Target, K structural protein: MSTDISVRSSSYQVEDRSWLVGTHGTDVTPSVTLDISKFTQNTHYPNGFIKSGTALGKVTATGLFGPYDNAASDGRETCVGLLFSSVRAIDTSTGSALTKVGGARFIHGAVNTANLPATVDANGKADLPLIVWL

Starting nanobody (VHH): QVQLQESGGGLVQPGGSLRLSCAASGSDFSLNQMGWYRQTPGNQRELVATIYDLGRIKYADSLKGRFTISRENAENTVYLQMNSLKPEDTAIYYCKYLEYEYLDVIGAYWGQGTQVTVSS

This is the structural model for those sequences.
């Protein structure tokens, strides 16, 4: 078959869950379906993966999840959890963004804020009463 | 479907006081969270204060001491007492209501906003 190296992309990422403090809350992590079209490659998956610890918001009209965005008006302005495990956002065979990807939400427990992939603002933290922000 | 009715905004001189109220109707969930946010032109909404179902309160750091949030659970109403008002407090103030079931947010609702204007 072809030796087409243009199909190569970042083939894996070591999970970095250093934002998670202890194991509290890891037994109940509700499933989500991410809408990749709501994520921006250069911001959220520059290496082809959306990192665990990414703050999530729910699009009210579709029930799908995108990045928490305080400036949004489609429901994502409410933070509803942190992505529990990193997920691939790129089809490795084509290099194109996927459309929908399954994942899980972290909704209660303790978080080391210094180790999050992006800062969660005061509005987002206020939306998550069951998370202790250390 | 939750509906929010905000009131108490208006024009006030610097140093004055206002009390905002927000009444929620249309929900029968046992757990909820209510809060006040404000927005100036060209900026995002910012947290002012929120009160959780069991009475824990969080204030924006910059507003601590001048504003007090309180809640009347029998009426599902939240209040924001605003003292020592300054021109920089001029904004549209929004009420936010979060509904919980078990450990998860199942609904988020915003009020229409009430204008607070602090001017000489």
């Amino acid at each position: 078959m072809s030796t087409d190296i243009s199909v190569r992309s970042s083939s894996y990422q070591v999970e970095d869950r250093s934002w998670l403090v202890g194991t509290h809350g890891t037994d109940v992590t509700p499933s989500v379906t991410l809408d990749i079209s709501k994520f921006t490659q250069n911001t959220h998956y520059p290496n082809g993966f959306i990192k665990s610890g990414t703050a999530l918001g729910k699009v009210t009209a579709t029930g799908l999840f995108g990045p928490y965005d305080n400036a949004a008006s489609d429901g994502r302005e409410t933070c509803v959890g942190l992505l529990f495990s990193s997920v691939r956002a790129i089809d490795t065979s084509t290099g194109s963004a996927l459309t929908k990807v399954g994942g899980a939400r972290f909704i209660h427990g303790a978080v080391n804020t210094a180790n999050l992939p992006a800062t969660v603002d005061a509005n987002g933290k206020a939306d998550l009463p069951l998370i202790v922000w250390l | 479907q939750v509906q929010l009715q905000e009131s108490g905004g208006g024009l006030v001189q610097p140093g004055g006081s206002l009390r905002l109220s927000c009444a929620a109707s249309g929900s029968d969930f046992s757990l909820n969270q209510m809060g006040w946010y404000r927005q100036t032109p060209g900026n995002q909404r910012e947290l002012v204060a929120t009160i959780y179902d069991l009475g824990r309160i969080k204030y924006a750091d910059s507003l601590k001491g001048r504003f007090t949030i309180s809640r009347e659970n029998a009426e599902n109403t939240v209040y924001l007492q605003m003292n020592s008002l300054k021109p920089e407090d001029t904004a549209i103030y929004y009420c936010k209501y979060l509904e919980y079931e078990y450990l998860d947010v199942i609904g988020a609702y915003w009020g229409q906003g009430t204008q607070v204007t602090v001017s000489s």

The site on the target comprised a helix bearing Asn123, Ala126 and Asp127, the following Leu128–Leu130 loop, loop residues around Asn70 and Thr78, and strand residues Val80 and Arg105. Binder Gln33 and Tyr52 hydrogen-bonded to the backbone of target Ala126, while Lys96 and Asp104 in CDR3 formed salt bridges with target Asp127 and Arg105, respectively. Numbering is sequential along each chain and follows no antibody scheme. All structures and effects on binding were computed by a prediction model, not measured in a laboratory.

In round 1, Y52R+Y100K+L103I+D104N was predicted to bind far worse than the parent sequence, meaning the best design so far. The pose shifted, and binder Arg52 paired with target Asp127 instead of contacting Ala126 and Pro129. Binder Lys100 lost the tyrosine's packing on that proline, and neutral Asn104 offered target Arg105 only a hydrogen bond.

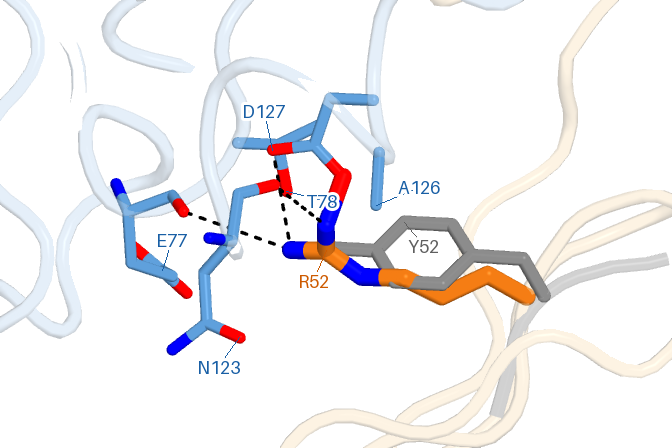
Y52R near target Asn123, Ala126 and Asp127, with the old binder overlaid on the new pose (old side chain gray, new orange, target blue). Each close-up shows one of several predicted models, with close polar atoms joined by dashes; the description keeps to bonds found in a majority of the models.

Round 2 introduced Q33F+Y52W+A108S, which was expected to be a much weaker binder. The new aromatic rings lay against target Pro129, but both hydrogen bonds to the Ala126 backbone disappeared. Nonpolar contact apparently did not compensate, nor did a new bond from binder Ser108 to target Thr78.

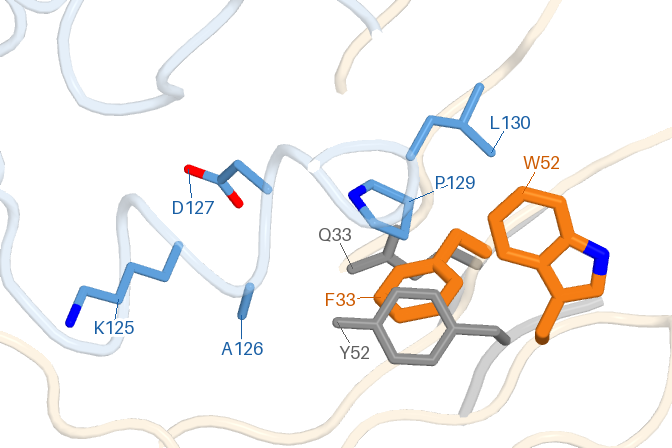
Y52W and Q33F beside target Ala126, Pro129 and Leu130.

For Q33Y+Y52W+L103W+D104Y in round 3, predicted binding was again far worse. Binder Trp103 and Tyr104 spread over target Val28 and Ile107, but the Arg105 salt bridge and both Ala126 hydrogen bonds were gone, suggesting that these polar contacts mattered more than added aromatic surface.

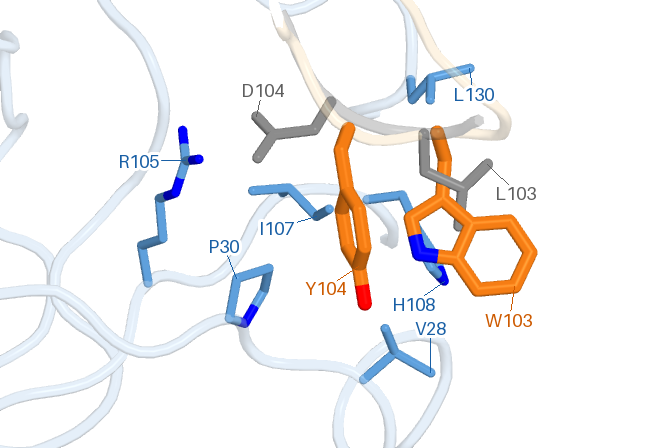
L103W and D104Y among target Val28, Pro30, Arg105 and Ile107.

The round 4 variant, R56L+K96N+L103I+A108S, was expected to bind much more weakly. Binder Lys96 had engaged target Thr78 and Asp127, whereas the shorter, uncharged asparagine held neither. Leu56 could not reproduce the arginine's bond to the target Pro129 backbone, and the unchanged binder Tyr52 also lost its hydrogen bond.

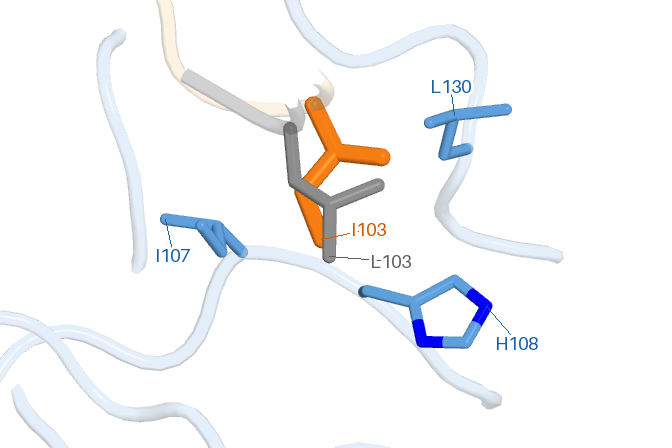
L103I next to target Ile107, His108 and Leu130.

Round 5 combined Q33L+Y52W+L98F+L103G and was predicted to bind far worse. The nanobody could not be placed reliably, so no new contacts explained the result, although leucine cannot make the hydrogen bond that binder Gln33 had supplied.

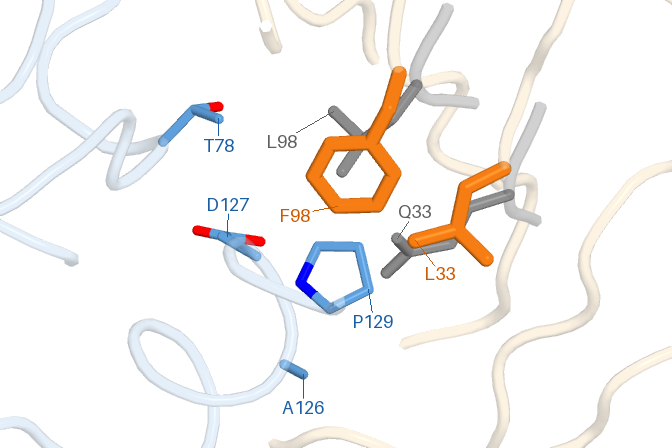
L98F and Q33L with target Thr78, Ala126, Asp127 and Pro129.

With Y52H+K96E+L98H+Y100F, round 6 gave what was expected to be a far weaker binder. Its pose was uncertain. One plausible cause was the charge reversal at binder position 96, which would set a carboxylate opposite target Asp127.

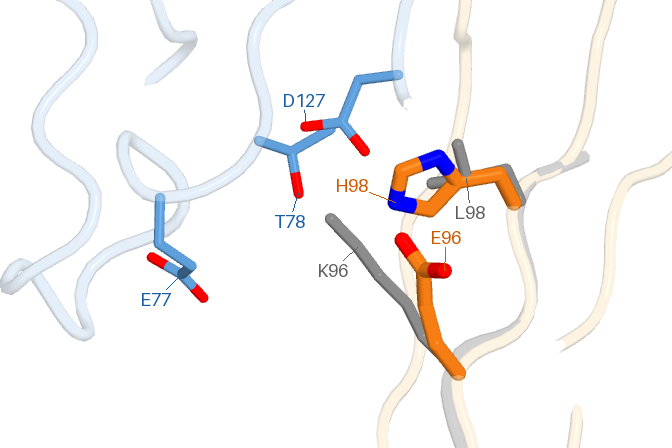
K96E and L98H overlaid on the parent pose, near target Glu77, Thr78 and Asp127.

In round 7, Y52M+R56G+Y100R was predicted to bind about as well as the parent sequence, which was retained. In an altered pose, binder positions 52 and 56 no longer hydrogen-bonded to the target backbone, though Met52 still touched target Pro129. Binder Arg100 bonded to the backbone of target Cys79 and Asp127, possibly offsetting the losses.

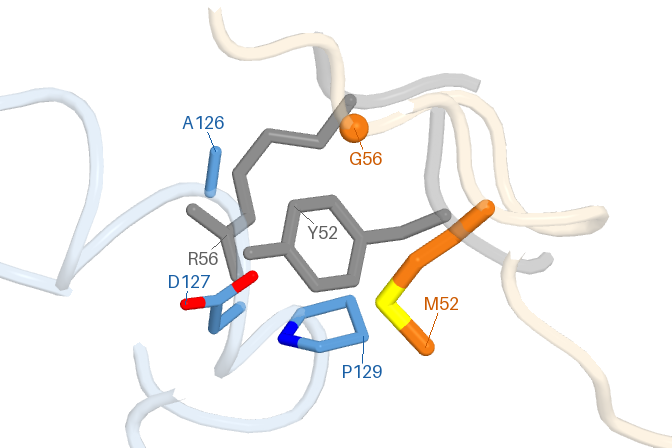
Y52M and R56G near target Ala126, Asp127 and Pro129, with the old binder overlaid on the new pose.

Round 8 tested Y52K+L98F+Y100F+L103G, for which much worse binding was predicted. No dependable pose emerged. All four replaced residues had contacted the target's Ala126–Leu130 stretch, and none could be singled out.

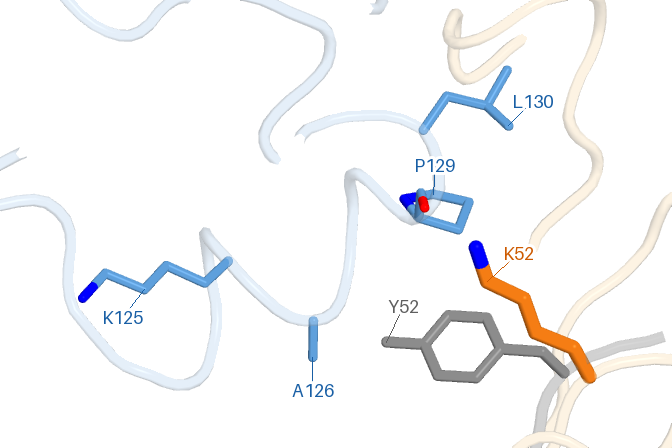
Y52K overlaid on the parent pose, beside target Lys125, Ala126 and Pro129.

T50E+Y52W+D104N, in round 9, was expected to be a much weaker binder. Its placement was also unresolved. Binder Thr50 had only grazed target Ala126; a glutamate there, together with neutralization of binder Asp104, may have worsened the charge match.

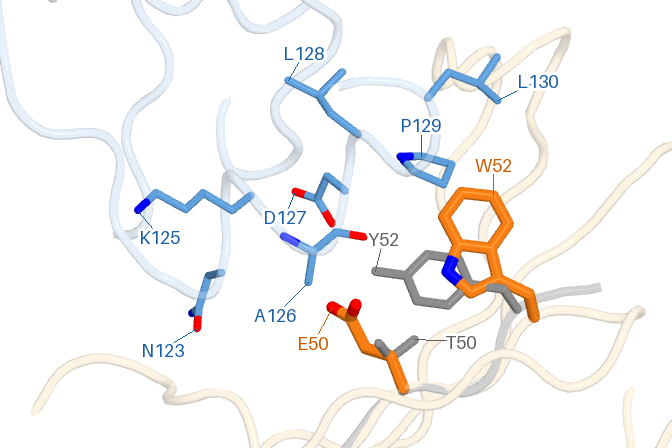
Y52W and T50E overlaid on the parent pose, near target Asn123, Ala126, Asp127 and Pro129.

In round 10, K58L+E101D+Y102L was predicted to bind better and became the parent sequence. Binder Lys58 in CDR2 had made no stable contact, whereas leucine rested against target Ala126, whose methyl group suits an aliphatic partner. Binder positions 101 and 102 lacked steady contacts before and after. The new packing offered a plausible explanation, but the three substitutions were not separated.

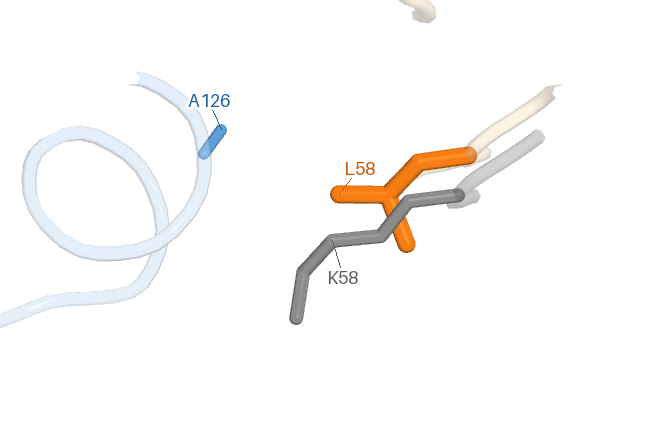
K58L beside target Ala126.

Round 11 applied L58W+D104S+V105Y to this new parent, and the result was expected to be a weaker binder. Binder Trp58 kept contact with target Ala126, and Tyr105 reached target Lys58, Thr78 and Val80. Binder Ser104, however, scarcely reached target Arg105, and the missing salt bridge may have outweighed the added packing.

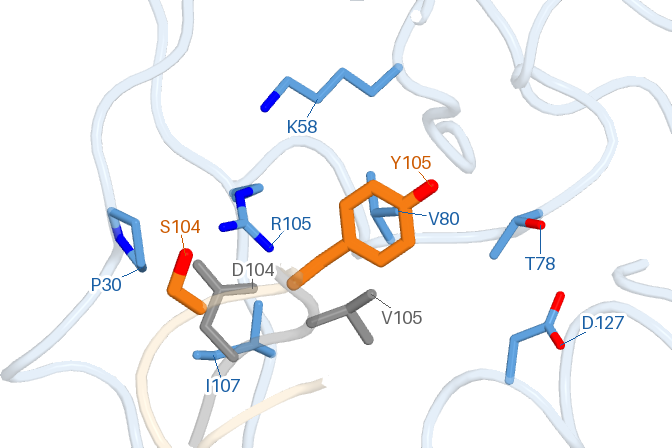
V105Y and D104S among target Lys58, Thr78, Val80 and Arg105.

The round 12 combination, Y52S+L98D+Y100H+D104W, was predicted to bind far worse. Without a trustworthy pose the cause remained uncertain, but the substitutions removed the acidic partner of target Arg105 and put an acid where binder Leu98 had lain against target Asp127.

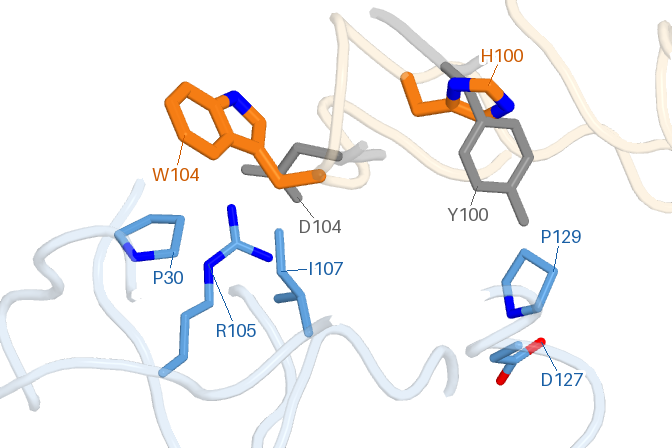
D104W and Y100H with target Arg105, Ile107, Asp127 and Pro129.

For Y52W+K96H+D104L in round 13, the expectation was a far weaker binder. The complex could not be modelled with confidence. Both binder residues that had formed salt bridges were replaced, which probably contributed.

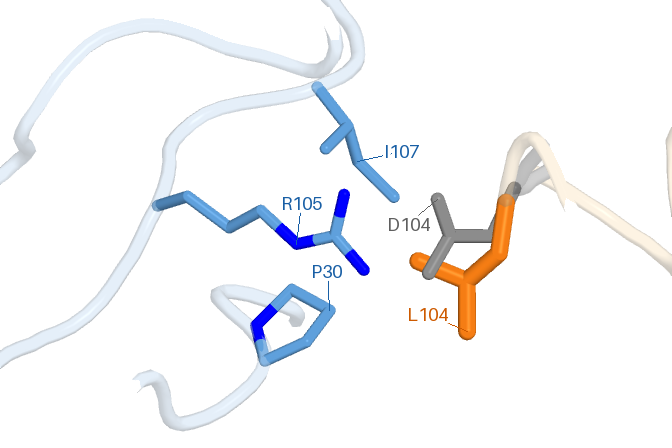
D104L near target Pro30, Arg105 and Ile107.

Round 14 introduced R56S+Y100L+L103Y, which left predicted binding essentially unchanged and was not adopted. Binder Arg56 had by then only brushed target Pro129, so serine sacrificed little. Leu100 gave up packing on that proline, while binder Tyr103 preserved contact with target Leu130 and binder Val105 gained contact with target Val80. Arg56 and Tyr100 thus appeared replaceable in the binder, as in round 7.

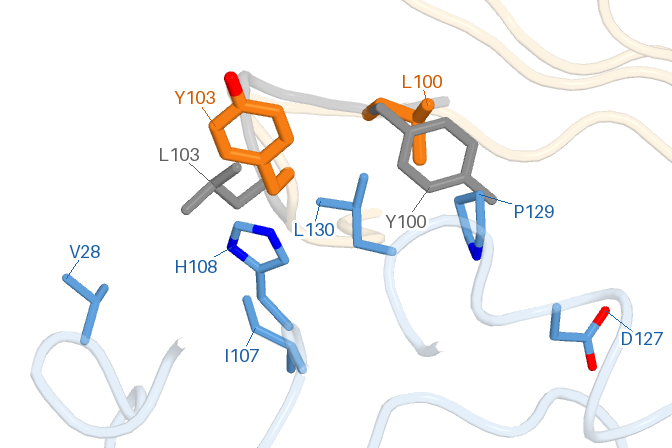
L103Y and Y100L beside target Ile107, Pro129 and Leu130.

In round 15, L58F+L103F+D104T+A108T was predicted to bind much worse. The phenylalanines maintained packing on target Ala126 and Leu130, and binder Thr108 exchanged packing on target Thr78 for a hydrogen bond. Binder Thr104 reduced the salt bridge with target Arg105 to a hydrogen bond, again suggesting that a neutral polar group was insufficient there.

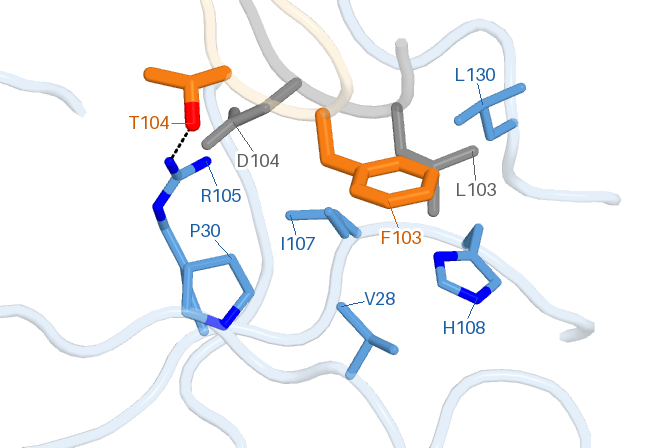
L103F and D104T among target Arg105, Ile107 and Leu130.

Round 16 tested D28I+L98I+L103G+V105P, which was expected to be a stronger binder and was carried forward. Binder Val105 had only skimmed target Asp127, whereas proline settled against the hydrophobic target residues Val80 and Leu128. Binder Ile98 kept the contact with target Asp127, Gly103 largely released target Leu130, and binder Ile28 made no stable contact. Flexible glycine and rigid proline may together have helped CDR3 fit this surface, though their contributions were not isolated.

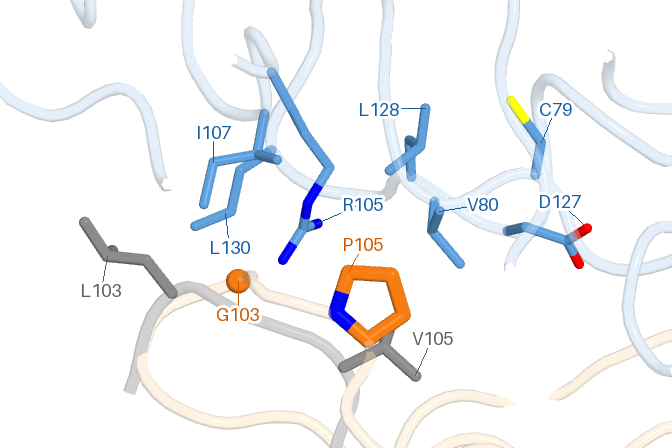
V105P and L103G near target Val80, Ile107, Leu128 and Leu130.

With L102M+G103S+D104K+P105I, round 17 was predicted to bind far worse than the updated parent sequence. Binder Lys104 lost the salt bridge with target Arg105, whose positive charge it now shared, and lay against target Pro30. Binder Ile105 retained target Val80 but not Leu128, and framework Tyr37 lost its packing on target Asn123.

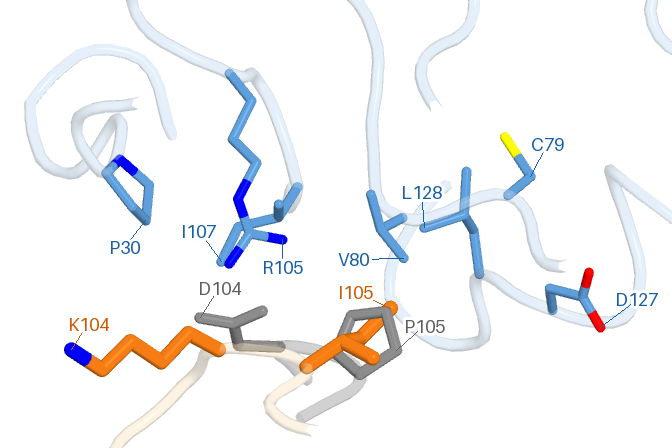
P105I and D104K with target Pro30, Val80, Arg105 and Leu128.

The best design was therefore that of round 16, carrying D28I+K58L+L98I+E101D+Y102L+L103G+V105P. It was predicted to bind far better than the starting nanobody, with a confidently modelled interface.

Final sequence: QVQLQESGGGLVQPGGSLRLSCAASGSIFSLNQMGWYRQTPGNQRELVATIYDLGRILYADSLKGRFTISRENAENTVYLQMNSLKPEDTAIYYCKYIEYDLGDPIGAYWGQGTQVTVSS

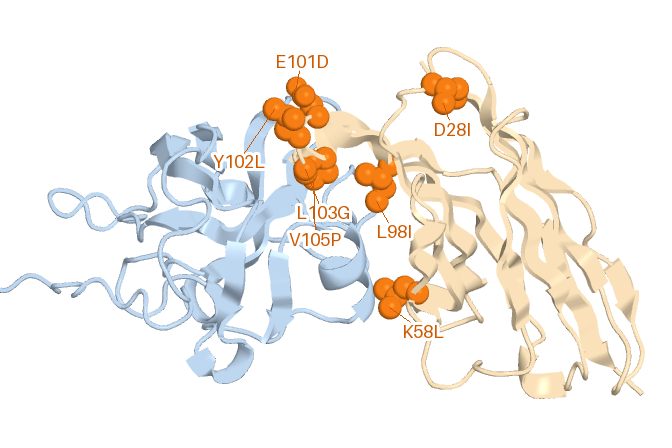
The final complex, with the target pale blue, the binder pale orange and side chains differing from the start as orange spheres.

Overall, the predictions favored a binder with two complementary charges, Lys96 facing target Asp127 and Asp104 facing target Arg105. Every variant that replaced either was predicted to bind worse, although always alongside other substitutions. They also favored keeping Gln33 and Tyr52 as hydrogen-bond partners of the target Ala126 backbone, and small Ala108 against target Thr78. Framework residues Tyr37, Gln44, Arg45, Leu47 and Trp110, never varied, supplied contacts around target Asn70, Glu77 and Asn123.

Predicted gains accompanied modest nonpolar additions around this polar core: Leu58 against target Ala126, and Pro105 against target Val80 and Leu128. Binder positions 56, 100 and 103 tolerated some change, and position 98 accepted leucine or isoleucine. The predictions disfavored combinations containing tryptophan at binder position 52, an aromatic or acidic residue at 98, or extra bulk gained at the cost of a salt bridge.